# Side-chain replacements in a minibinder against a bacterial protein

A lysine on one of the target's helices lay at the heart of this site, offering a long aliphatic stem for packing and a charged tip for pairing. The target was a bacterial carboxymuconolactone decarboxylase-like domain-containing protein, and the binder was an 82-residue minibinder.

Target sequence: MPRLEPKPLTDLAEYDEMFKQLEEFFGFLPNDYLTMGHKPAVMKAVVELTGAVLLAEGKTPMTLRLLVMYIASRAANCMYCTAHCAGLCLKYGLPMEKVQNIHDYKTHPSFSDAERAALNVASKANKIPNAVSDEDFEELRKHYGDEAIAEIVSQIAMMSFYNKWNDTVATNIEKPPFDMASSSLSWWSAGKHSVS

Starting binder: GAAELDRLFAKVFAVNVKIFPNKKAPKAELEAHQRDILRAIKLLQDGVADPDVSDADKKRFRQNIGFLQYVLPDVETRIKYR

Computed backbone of the complex, before any changes:
Amino acid sequence: MPRLEPKPLTDLAEYDEMFKQLEEFFGFLPNDYLTMGHKPAVMKAVVELTGAVLLAEGKTPMTLRLLVMYIASRAANCMYCTAHCAGLCLKYGLPMEKVQNIHDYKTHPSFSDAERAALNVASKANKIPNAVSDEDFEELRKHYGDEAIAEIVSQIAMMSFYNKWNDTVATNIEKPPFDMASSSLSWWSAGKHSVS
Amino acid sequence: GAAELDRLFAKVFAVNVKIFPNKKAPKAELEAHQRDILRAIKLLQDGVADPDVSDADKKRFRQNIGFLQYVLPDVETRIKYR
């Protein structure tokens, strides 16, 4: 049971067009936005940030963005966000084997050196304290210019907001991501997140 | 057999990768994809229920069903809003 109940859509009618766009993108309306709906200014800002970070044209391809968000969520141990990111990885054509083996990105042959550099920074950024070193950034710079690095850091930072929110609220996980993660990710469980 | 179901899934997966980012895909293309997803789910479910199918193949079929059930609402929602 979520610690904040999703706001009913009827209480958020002025955002119907935004919700239509989210539903078209995800195939369902993610519950986390509705739990943020208790503070609509936060909900709106987070949707806008997600557009800027994930969807805007830039130097990083969509598949890299999704992998960065995926490993960041896994490193933060947010099972809600991990399921959503894994699903998006698959929708954008990342192979099931690559998604299932995200923990082995340093050695698994399906990951490029450029991907490994970004994923390493994303994973270490979620250590407490933050474990990203100058050496990690030197490796990142071998593959990416400043704009791409800003994009990667933005993806990590944005997901920290989602991870913190959803793990604190125990947001209900929607049936499509629940079913996919349960069937495909041997290490995944919904934990505190009820299905709805 | 199992190889045929794997090829069917791979075909539906590849079509989905083309359609998902294409916001302008025609309604008829979405409807054809929906039919292909539903047929693939049915055939994979038959494979899971078949006592002659290995446990390893059943596990893989369940994973593939999970993906197809995950993407089916995408297609349904896009048809609804077309």

That lysine, target Lys91, met helices 1 and 3 of the binder. Each design made one replacement in the parent, meaning the best design so far. All structures and changes in binding came from computation, not from experiment.

## 1. V17A

Binder Val17, in helix 1, rested against target Tyr92 and Gly93. Its replacement by alanine was computed to be strongly favorable, and this design became the parent. Ala17 only grazed the target, but binder Phe20 gained target Leu88 and binder Pro21 gained target Tyr92. The smaller residue probably let the helix settle closer, although binder Asp74 lost its salt bridge to target Lys91.

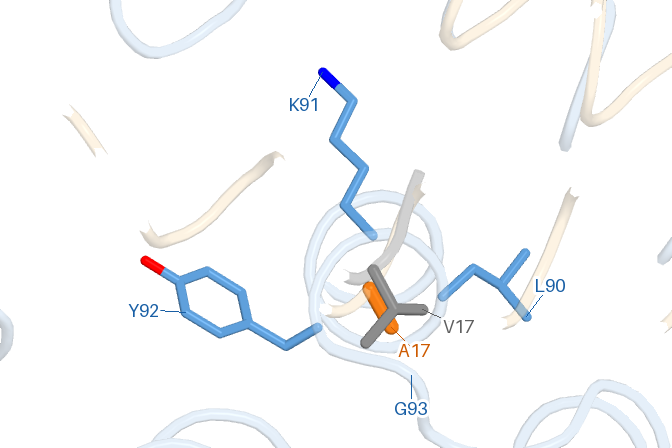
V17A, with the old side chain gray, the new one orange and target Leu90, Lys91, Tyr92 and Gly93 blue. In every panel, a dashed line is a polar contact in that particular model; the discussion ignores those that don't recur across predictions.

## 2. Y70T

Threonine replaced binder Tyr70, which reached from helix 3 to target Gly87, Lys91, Pro176, Pro177 and Met180. The design scored far below the parent. Thr70 lost both prolines, suggesting that it was too small and polar to cover this largely nonpolar patch.

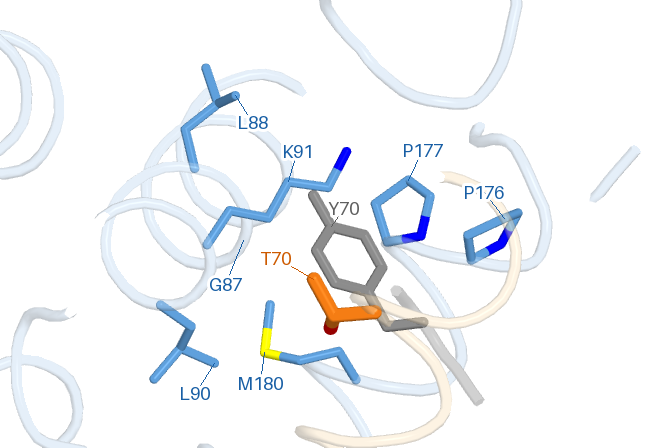
Y70T beside target Gly87, Lys91, Pro176, Pro177 and Met180.

## 3. Q63N

Binder Gln63, in helix 3, hydrogen-bonded to target Gln100 and touched target Ser184. Shortening it to asparagine gave a poorer predicted binder. Asn63 lost the hydrogen bond and only brushed the surface, perhaps leaving its amide without a partner.

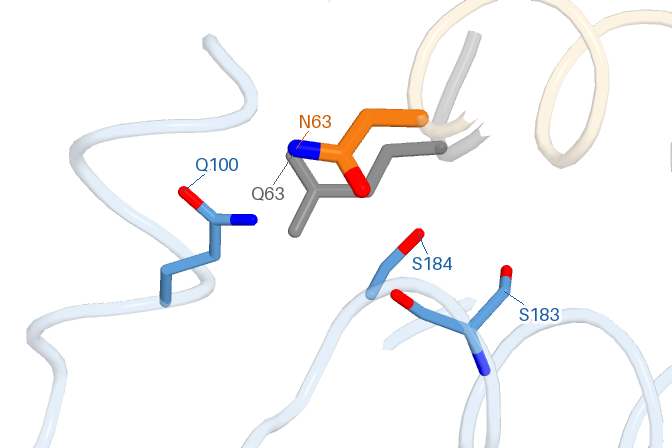
Q63N near target Gln100, Ser183 and Ser184.

## 4. F20Y

Tyrosine replaced binder Phe20, a helix 1 residue lying against target Phe25, Leu88, Lys91 and Tyr92. The design scored level with the parent, which was retained. Tyr20 kept those contacts and added a hydrogen bond to the backbone of target Phe25, which may merely have replaced a bond to water.

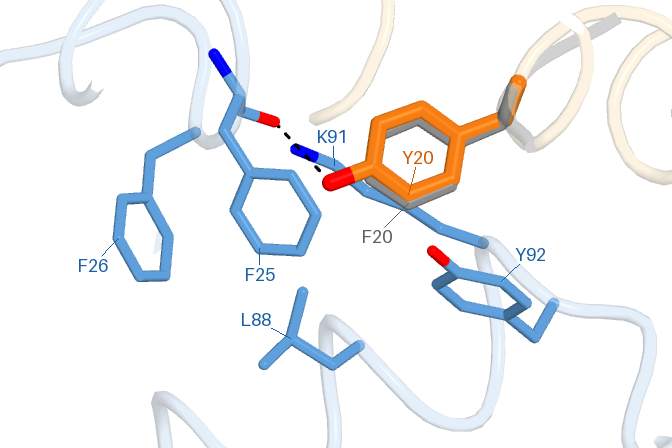
F20Y among target Phe25, Leu88, Lys91 and Tyr92.

## 5. Y70I

Binder Tyr70, on the target patch around Pro176, Pro177 and Met180, became isoleucine. This was computed to be neutral and was not kept. Ile70 lost target Gly87 but, unlike threonine, held both prolines. Nonpolar coverage apparently mattered more than an aromatic ring.

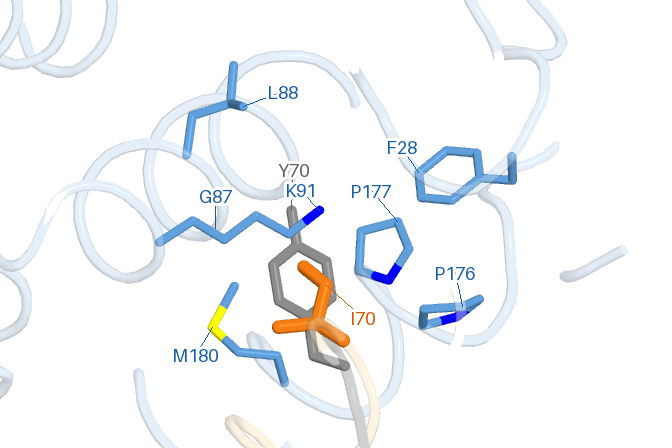
Y70I facing target Gly87, Pro176, Pro177 and Met180.

## 6. F20S

Serine removed the ring that binder Phe20 laid against target Phe25, Leu88, Lys91 and Tyr92. The result was a comparable predicted binder, and the parent stayed. Ser20 contacted only target Lys91, hydrogen-bonding to its backbone, while binder Asp74 regained its salt bridge. The ring therefore seemed dispensable.

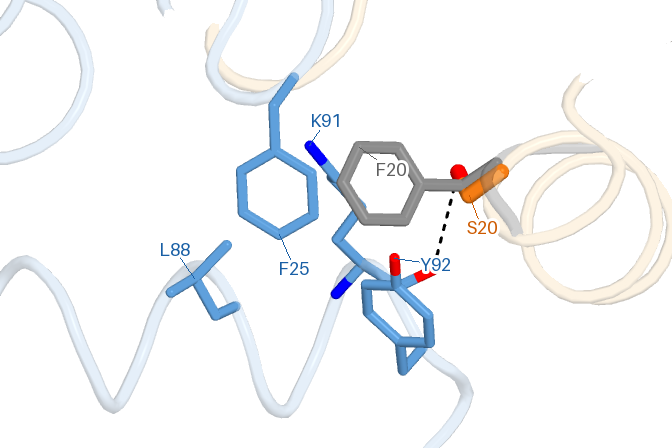
F20S with target Phe25, Leu88, Lys91 and Tyr92.

## 7. A17F

Binder Ala17, in faint contact with target Lys91, Tyr92 and Gly93, became phenylalanine. The replacement was computed to be strongly unfavorable. Phe17 pressed on target Tyr92 and Gly93, but binder Phe13 lost target Leu90, and binder Phe20 lost target Phe25 and Leu88. As with valine, bulk here probably propped helix 1 away.

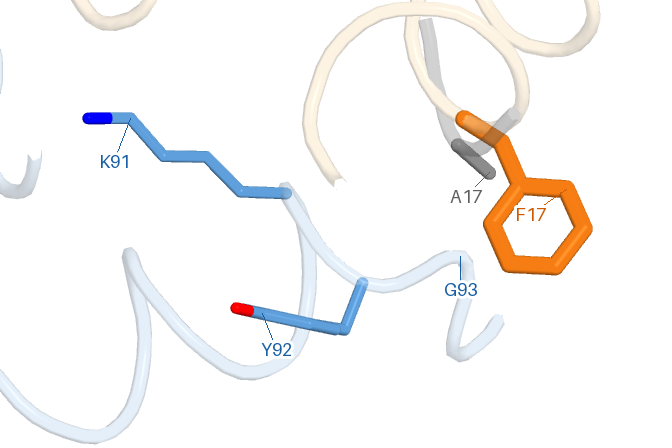
A17F opposite target Lys91, Tyr92 and Gly93.

## 8. R78Y

Tyrosine replaced binder Arg78, a helix 3 residue that scarcely reached target Glu24. This design scored below the parent. Tyr78 made equally faint contact, so packing did not explain the drop. Arginine may have supplied a longer-range attraction to the glutamate.

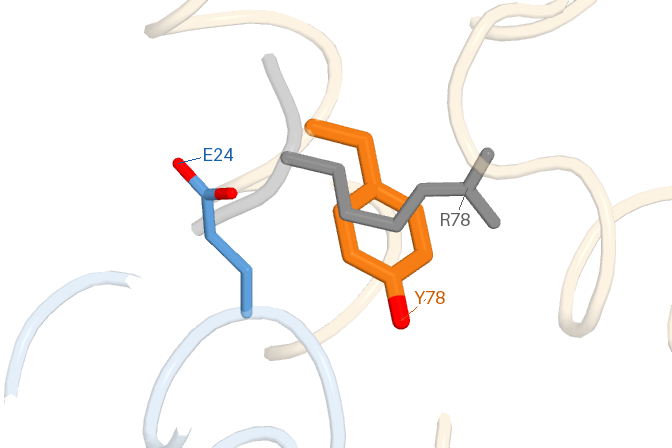
R78Y near target Glu24.

## 9. F13M

Binder Phe13, in helix 1, covered target Leu90, Gly93 and Leu94. Methionine in its place made a much poorer predicted binder. Met13 only skimmed target Leu90, and binder Phe20 and Pro21 lost contacts farther along the helix. The rigid ring probably anchored helix 1 better than a flexible chain could.

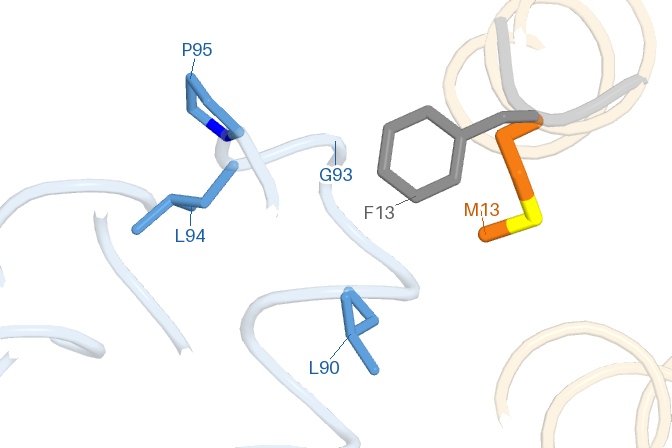
F13M beside target Leu90, Gly93, Leu94 and Pro95.

## 10. F67M

Methionine replaced binder Phe67, which leaned from helix 3 onto target Leu90. The design scored far below the parent. Met67 kept that contact and added target Met96, but binder Gln63 lost target Gln100 and Ser184. The ring's shape may have helped position this part of the helix.

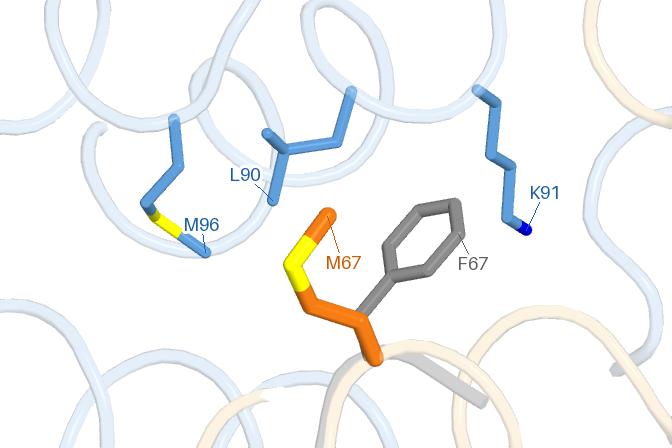
F67M with target Leu90, Lys91 and Met96.

## 11. Y81R

Binder Tyr81, in helix 3, lay against target Lys20 and Glu24 and hydrogen-bonded to target Glu23. Arginine here was computed to be neutral and was not adopted. Arg81 only grazed the glutamates. Either tyrosine's contacts contributed little, or charge attraction made up for their loss.

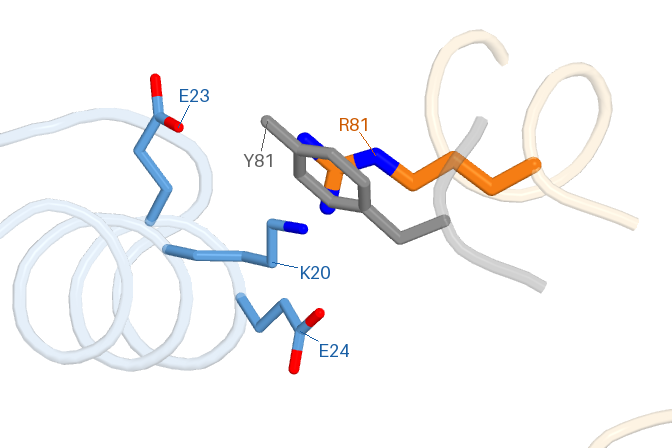
Y81R near target Lys20, Glu23 and Glu24.

## 12. F20A

Binder Phe20, still against target Phe25, Leu88, Lys91 and Tyr92, became alanine. This was a better predicted binder and became the parent, carrying V17A and F20A. Ala20 kept target Lys91 and Tyr92. Binder Asn16 gained a hydrogen bond to the lysine's backbone, and binder Asp74 regained its salt bridge. Removing the ring may have improved the fit around the lysine, with alanine suiting a helix better than the similarly small serine.

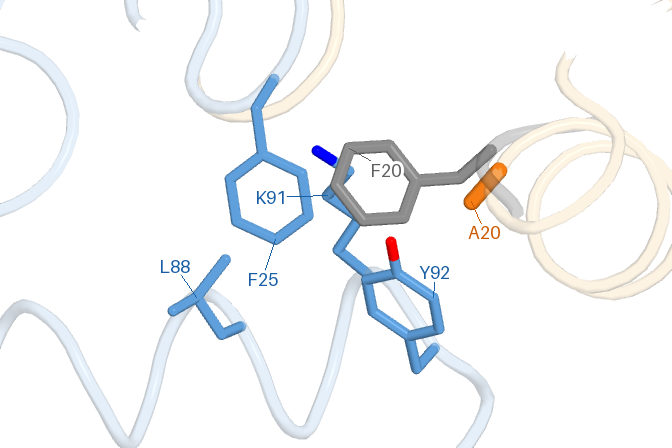
F20A among target Phe25, Leu88, Lys91 and Tyr92.

## 13. N16K

Lysine replaced binder Asn16, which hydrogen-bonded from helix 1 to the backbone of target Lys91. The change was computed to be highly unfavorable. The bond vanished, Lys16 hardly met the target, and binder Ala20 and Val71 lost target Lys91. A long, positive side chain probably fitted badly beside the target's own lysine.

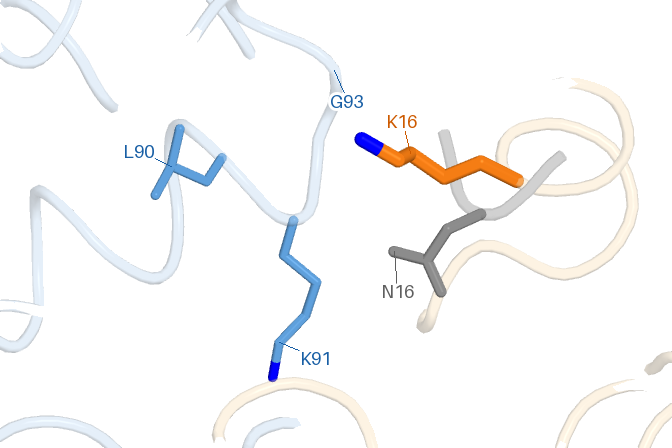
N16K beside target Leu90, Lys91 and Gly93.

## 14. R78F

Binder Arg78, just within reach of target Glu24, became phenylalanine. The result was a poorer predicted binder. Phe78 stayed marginal, while binder Asn16 lost its hydrogen bond to target Lys91. Both aromatic replacements removed a positive charge near an acidic surface, a plausible shared cause.

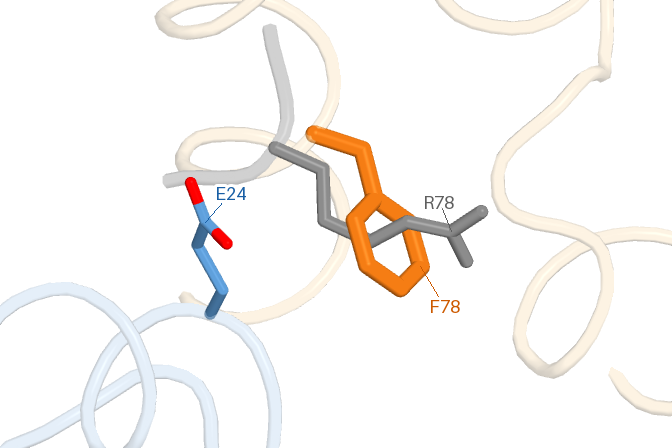
R78F with target Glu24.

## 15. D74H

Binder Asp74, in helix 3, formed the salt bridge with target Lys91. With histidine there, the design scored about even with the parent, which stayed. His74 rested on the lysine and hydrogen-bonded to the backbone of target Glu24, suggesting that the charge pair was replaceable.

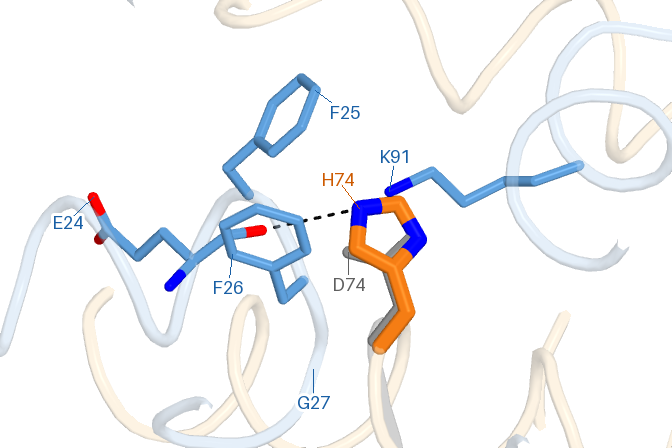
D74H near target Glu24, Gly27 and Lys91.

## 16. D74G

Glycine removed the side chain through which binder Asp74 paired with target Lys91. This was also computed to be neutral and was not kept. Gly74 merely brushed target Gly27. The salt bridge seemed to add little, perhaps because pairing charges costs them favorable contact with water.

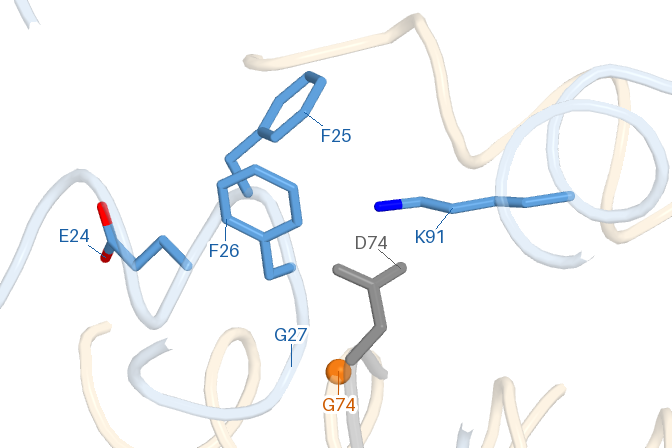
D74G beside target Glu24, Gly27 and Lys91.

## 17. Q63A

Alanine replaced binder Gln63, which hydrogen-bonded to target Gln100 and touched target Ser184. The design scored above the parent and took its place. Ala63 nestled against target Met96 and Ser184, and its backbone hydrogen-bonded to that serine. Binder Phe13 also gained target Pro95. A methyl group probably allowed a close approach without the unpartnered amide suspected for asparagine.

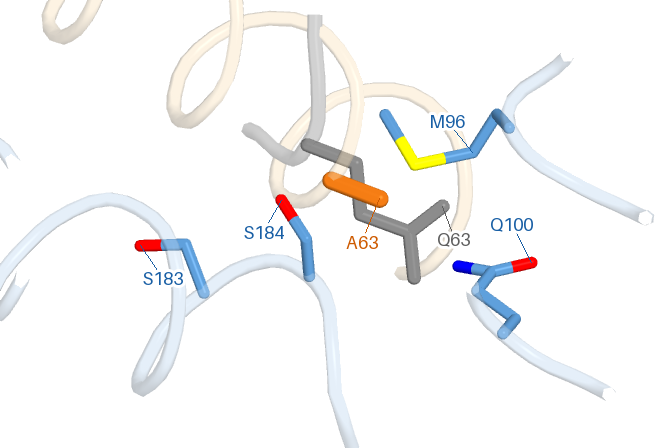
Q63A with target Met96, Gln100, Ser183 and Ser184.

## 18. Y81F

Binder Tyr81, touching target Lys20 and Glu24 and hydrogen-bonded to target Glu23, became phenylalanine. This was a similar predicted binder, so the parent stood. Phe81 contacted the same residues without the hydrogen bond, implying that the hydroxyl mattered little.

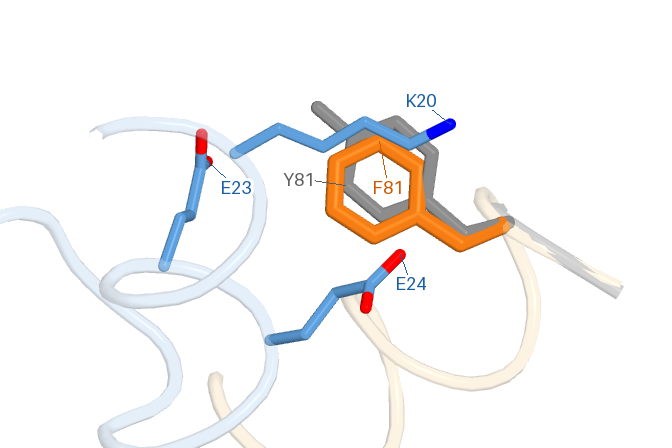
Y81F facing target Lys20, Glu23 and Glu24.

## What this target wanted from a binder

The best design combined V17A, F20A and Q63A. It was a far better predicted binder than the start, and its interface was modelled with confidence.

Final binder: GAAELDRLFAKVFAVNAKIAPNKKAPKAELEAHQRDILRAIKLLQDGVADPDVSDADKKRFRANIGFLQYVLPDVETRIKYR

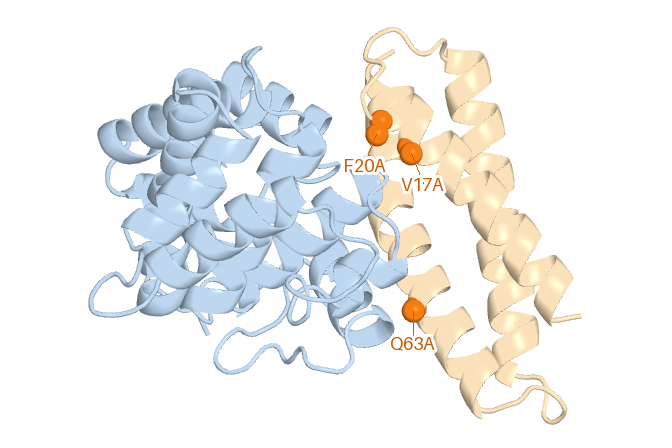
The final complex, with the target pale blue, the binder pale orange and the side chains changed by V17A, F20A and Q63A as orange spheres.

The predictions favored large nonpolar anchors on the binder: Phe13 on target Leu90 and the following loop, Phe67 on the same leucine, and tyrosine or isoleucine at 70 over target Pro176, Pro177 and Met180. They also favored alanine at binder positions 17, 20 and 63, where the helices apparently benefited from a close approach. Among the binder's polar residues, they preferred Asn16, bonded to the backbone of target Lys91, and Arg78, near target Glu24. Binder positions 74 and 81 tolerated every replacement tried, even at the cost of a salt bridge or hydrogen bond.

The binder choices predicted to be most costly were a bulky ring at 17, methionine at 13 or 67, threonine at 70 and lysine at 16. Asparagine at 63 and aromatic residues at 78 were less damaging, but also best avoided.